# Editing a minibinder against a bacterial VRR-NUC domain protein

Our target was a bacterial VRR-NUC domain-containing protein, and we started from a 79-residue minibinder.

Target: MKSKKVPEKDITRSIRAYLTLRKVFHWKVFQTLGSTPGISDILGILPCRCECGRRYGRMLAIEVKTARGRLSEAQENFLRNAEEAGAVAVVARGVTDLIERGI

Starting binder: DSPEAMEELERYMRRFFGNDDPDVEGTEEELEEMFDPFHEVMLGSIVNSPAFKRRQRREFVKEMRKFLRRRRRARRRAG

The site was largely hydrophobic. It spanned target strands bearing Phe25, Trp27, Leu43, Ile45 and Met59, loops bearing Val29, Phe30 and Ile39, and a helical edge with Phe78 and Ala85. The binder met it with three helices.

All the structures and binding effects I describe were computational predictions, and none was measured. Each design was compared with its parent, the best design up to that point.

## F52M + F67L

With F52M + F67L, the modelled interface deteriorated sharply. In the binder's third helix, Phe52 had rested on target Val29, Thr32 and Ile39, and Phe67 on target Val24 and Phe25. The variant could not be placed reliably. Both replacements were hydrophobic, so ring shape may have mattered at either position.

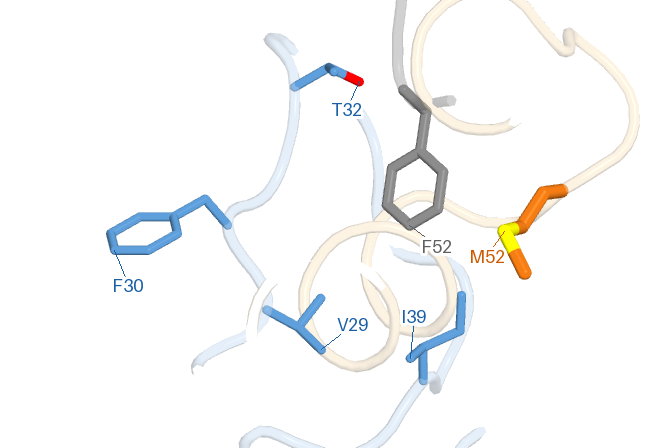
F52M overlaid on the parent's pose near target Val29, Thr32 and Ile39, with the old side chain gray, the new one orange and target residues blue. These views use one predicted model apiece and draw its polar contacts as dashes; the discussion ignores those that don't recur across predictions.

## M13F + G18P

M13F + G18P ranked far lower. Met13, in the binder's first helix, had lain against target Ile45 and Gly57, while loop residue Gly18 grazed target Arg55. No dependable pose emerged. A rigid ring might have crowded the strands, or proline might have distorted the loop.

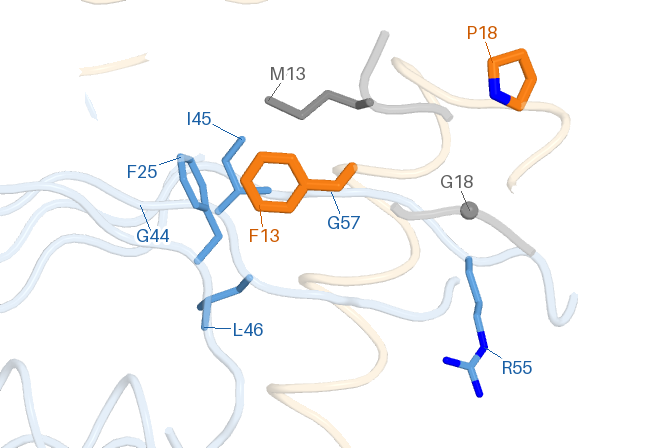
M13F + G18P overlaid on the parent's pose near target Ile45, Arg55 and Gly57.

## G18D + A51L

For G18D + A51L, predicted binding was greatly reduced. Binder Gly18 and third-helix Ala51 had only brushed target Arg55 and Thr32, respectively. Although aspartate can pair with arginine, the model found no convincing arrangement, and those faint contacts did not explain why.

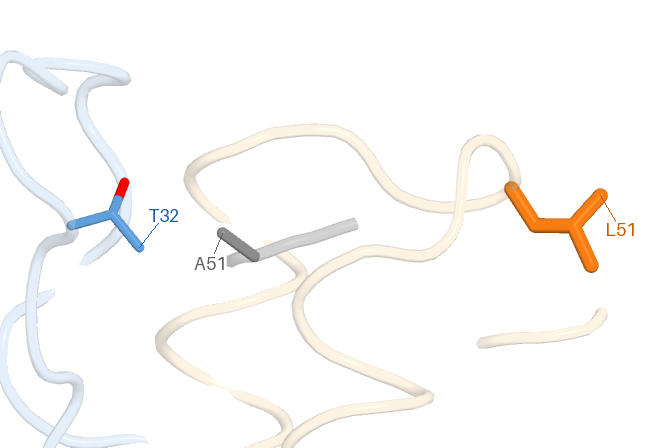
A51L overlaid on the parent's pose beside target Thr32.

## M42I

M42I alone was predicted to destabilize the complex severely. Met42, in the binder's second helix, had packed against target Met59 and Ala85; with isoleucine, the placement became uncertain. Isoleucine is also hydrophobic but branches close to the backbone, so I suspect this spot needed methionine's reach and flexibility.

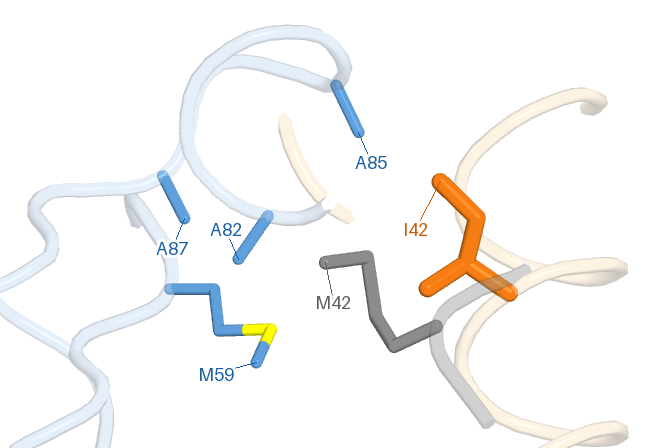
M42I overlaid on the parent's pose near target Met59, Ala82 and Ala85.

## G18W

G18W badly underperformed in silico and left no trustworthy pose. This isolated the binder's loop glycine, which had scarcely met target Arg55. Glycine needs little room and adopts backbone angles that other residues resist, and either property could account for all the substitutions here.

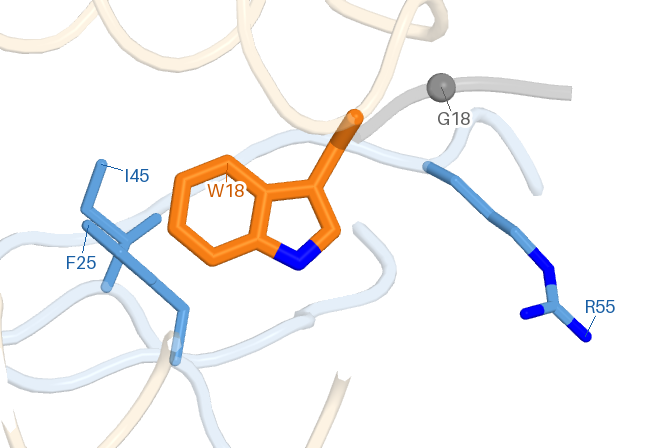
G18W overlaid on the parent's pose near target Phe25, Ile45 and Arg55.

## Q56F + E63W

Q56F + E63W ranked much lower. In the binder's third helix, Gln56 had touched target Val29 and hydrogen-bonded to the backbone of target Phe30, while Glu63 lay against target Trp27. The new complex was poorly defined. Phenylalanine could not supply that side-chain bond, though tryptophan's bulk might also have interfered.

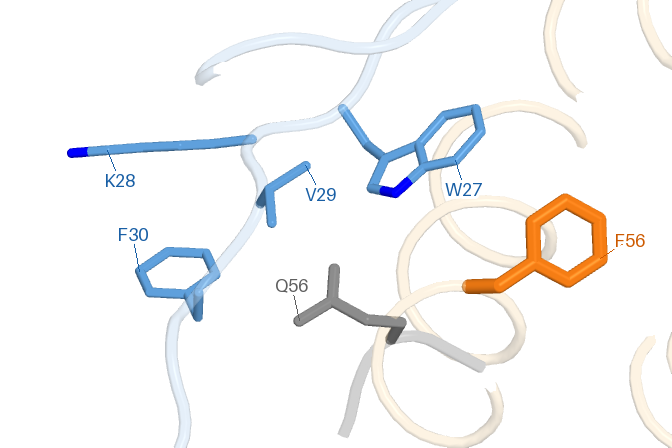
Q56F overlaid on the parent's pose near target Trp27, Val29 and Phe30.

## M42V + Q56W

The modelled interface deteriorated heavily with M42V + Q56W, and no clear pose remained. Valine put another short, branched side chain where binder Met42 had reached target Met59 and Ala85. Tryptophan replaced the Gln56 amide that bonded to target Phe30. Either change could have been enough.

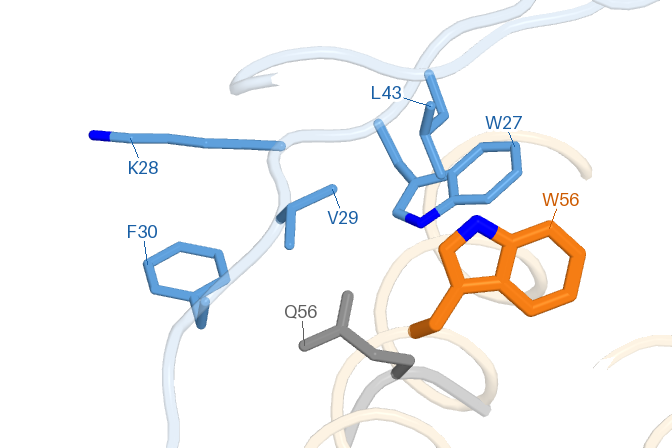
Q56W overlaid on the parent's pose near target Trp27, Val29 and Phe30.

## F67W

With F67W, predicted binding improved. Binder Phe67 had covered target Val24 and Phe25. Tryptophan stayed on Phe25 and added a hydrogen bond to the backbone of target Lys23, although binder Phe38 lost contact with target Leu43. An aromatic ring that could also donate a hydrogen bond plausibly suited this edge of the site. This design became the parent.

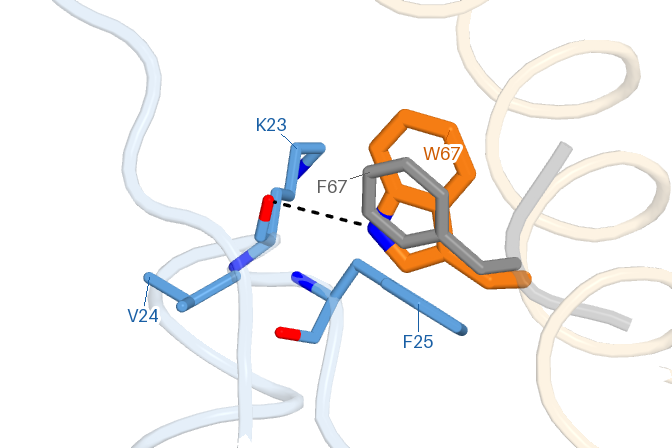
F67W beside target Lys23, Val24 and Phe25.

## L43F + V47S

L43F + V47S strongly outperformed the parent in silico. In this parent, the binder's second-helix Leu43 had touched the target's Leu43 and Phe78; phenylalanine kept both and also reached target Ile39. Binder loop residue Val47 had occupied Ile39, whereas serine merely brushed target Thr36.

Elsewhere, binder Leu9, Phe35 and Met42 gained contacts with target Met59, Trp27 and Phe78, respectively, while binder Arg55 left target Thr32. Perhaps the smaller serine made room for the ring and let the helices settle, but neither edit was tested alone. Both were carried forward.

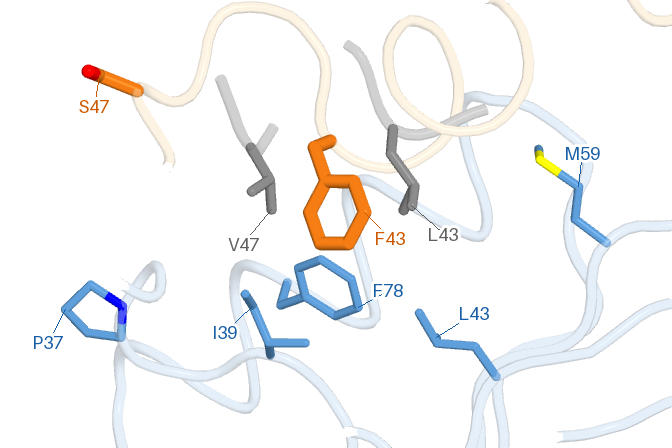
L43F + V47S near target Ile39, Leu43 and Phe78.

## S49E + F60Y

S49E + F60Y was predicted to destabilize the complex markedly. Binder loop residue Ser49 had hydrogen-bonded to the backbone of target Leu33, and third-helix Phe60 had packed on target Phe25 and Trp27. The variant had no credible pose. Glutamate might have broken the bond, or tyrosine's hydroxyl might have been buried without a partner.

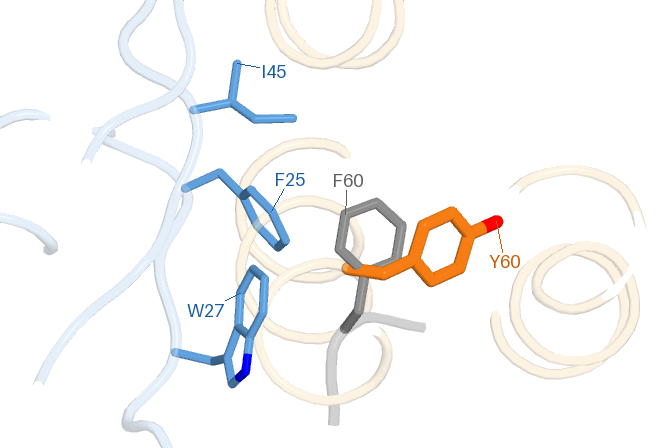
F60Y overlaid on the parent's pose near target Phe25, Trp27 and Ile45.

## Q56N

Q56N left predicted binding essentially unchanged. In this parent, binder Gln56 hydrogen-bonded to target Trp27. Asparagine kept that bond and added one to the backbone of target Phe30, while the backbone of binder Phe52 bonded to target Thr32. A shorter amide seemed adequate, but the extra bonds brought no clear gain, so glutamine stayed.

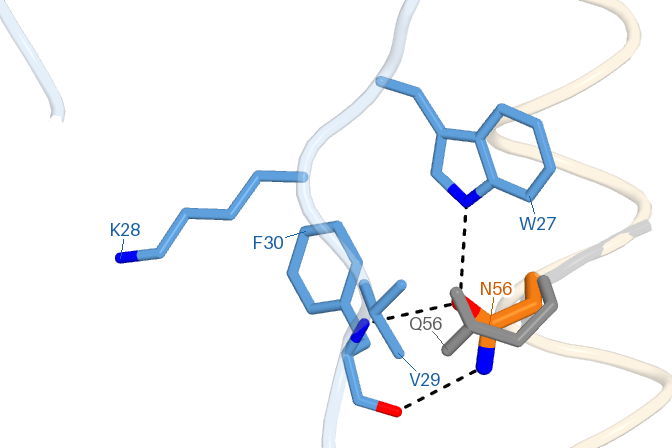
Q56N beside target Trp27, Val29 and Phe30.

## M13E + E63R

M13E + E63R ranked far below the parent, without a reliable pose. Glutamate put a charge where binder Met13 had covered target Ile45 and Gly57, which was probably costly. However, arginine also reversed the charge of binder Glu63 beside target Trp27, so the cause remained open.

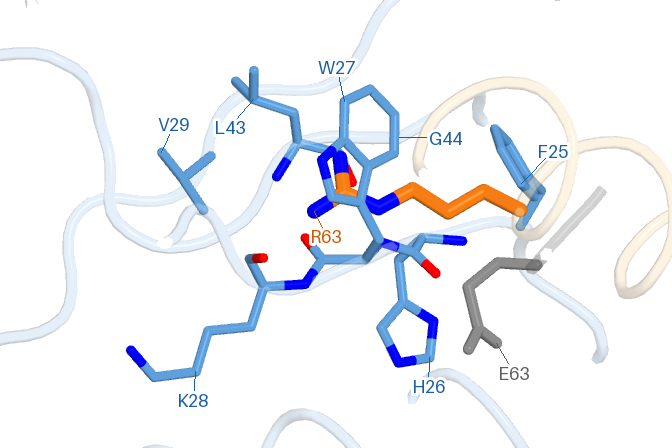
E63R overlaid on the parent's pose near target Phe25, His26 and Trp27.

## D20E + E63Q

D20E + E63Q performed about the same in silico. Neither aspartate nor glutamate at binder loop position 20 made a lasting target contact, and Gln63 lay on target Trp27 as Glu63 had. That suggested the negative charge at 63 was dispensable if the shape was similar. Neither edit was kept.

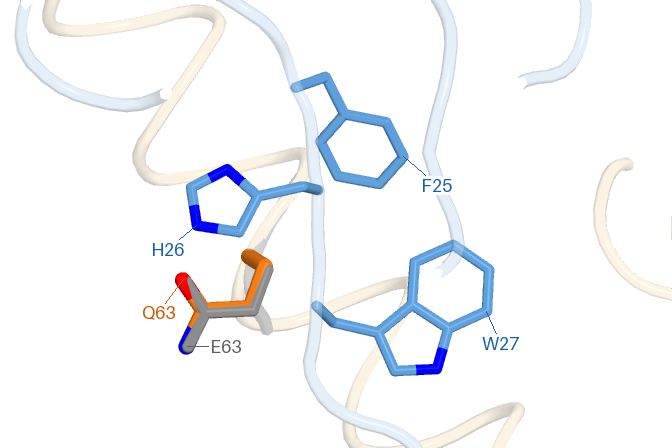
E63Q beside target Phe25, His26 and Trp27.

## M34F + A51E

The modelled interface improved with M34F + A51E. In the binder's second helix, Met34 had hardly reached target Ile45, whereas phenylalanine packed against it. Binder Ala51 had no persistent contact in this parent, and glutamate only grazed target Thr32. Fuller coverage of Ile45 was an appealing explanation, though the edits were never separated. Both were carried forward.

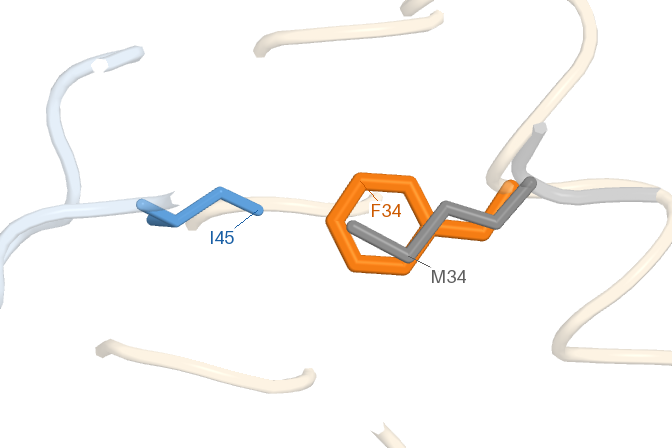
M34F beside target Ile45.

## F60L

F60L greatly reduced predicted binding. Binder Phe60 had sat against target Phe25 and Trp27, and with leucine the binder could no longer be positioned with confidence. Taken with the earlier tyrosine design, this suggested that those target rings preferred a flat, wholly nonpolar partner.

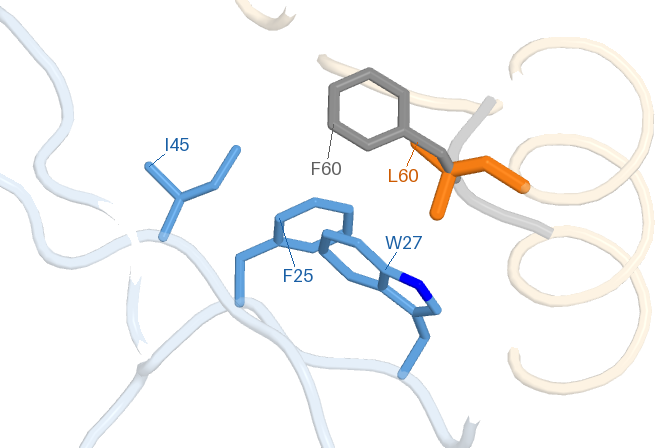
F60L overlaid on the parent's pose near target Phe25, Trp27 and Ile45.

## M6R

M6R ranked about level with the parent. Binder Met6, in the first helix, had just skimmed target Ala85. Arginine packed against it and hydrogen-bonded to its backbone, and binder Met42 gained contact with target Ala82. Competition from water may have offset the new bond's value. The edit was not kept.

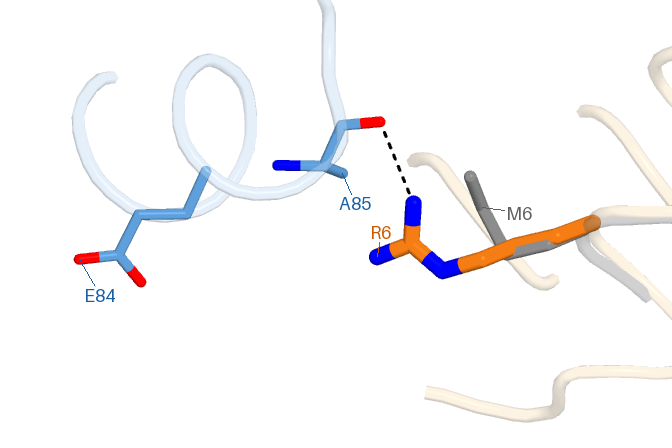
M6R near target Glu84 and Ala85.

## The best design

The best design carried M34F + L43F + V47S + A51E + F67W. It ranked far higher than the start, and its interface was predicted with confidence.

Final binder: DSPEAMEELERYMRRFFGNDDPDVEGTEEELEEFFDPFHEVMFGSISNSPEFKRRQRREFVKEMRKWLRRRRRARRRAG

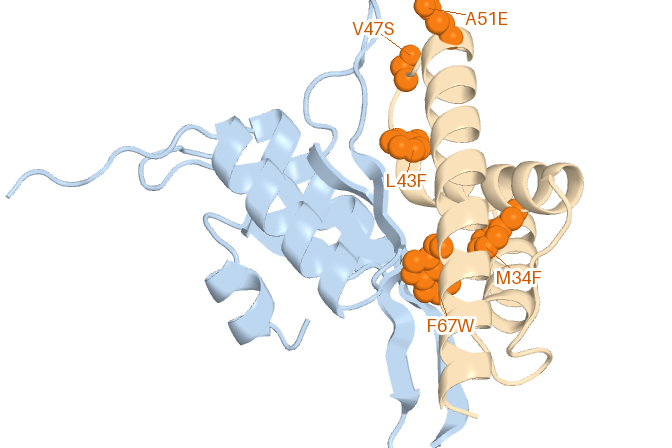
The final complex, with the target pale blue, the binder pale orange and side chains that differ from the start as orange spheres.

## What this target wanted

The predictions favored broad hydrophobic coverage, much of it aromatic. Binder Phe60 on target Phe25 and Trp27, and Trp67 on target Phe25 and the Lys23 backbone, had support from single edits. Phe43 against target Ile39, Leu43 and Phe78 was favored together with a small Ser47, and Phe34 on target Ile45 together with Glu51. Binder Phe17, Phe35, Phe38 and Phe52 added further aromatic packing, though none was tested alone.

Between the rings, the predictions favored flexible methionine at binder position 42, against target Met59 and Phe78, and glycine at loop position 18. Binder Met13 stayed on target Ile45 and Gly57. Either amide served at binder position 56, hydrogen-bonding to target Trp27 and the Phe30 backbone, and glutamate or glutamine served at 63.

The clearest things to avoid in the binder were short, branched side chains at 42, bulk at 18 and loss of the ring at 60. Paired edits also cautioned, less firmly, against charge or a ring at 13, aromatics at 56, tryptophan or arginine at 63, and tyrosine at 60. Extra hydrogen bonds did not by themselves guarantee better predicted binding.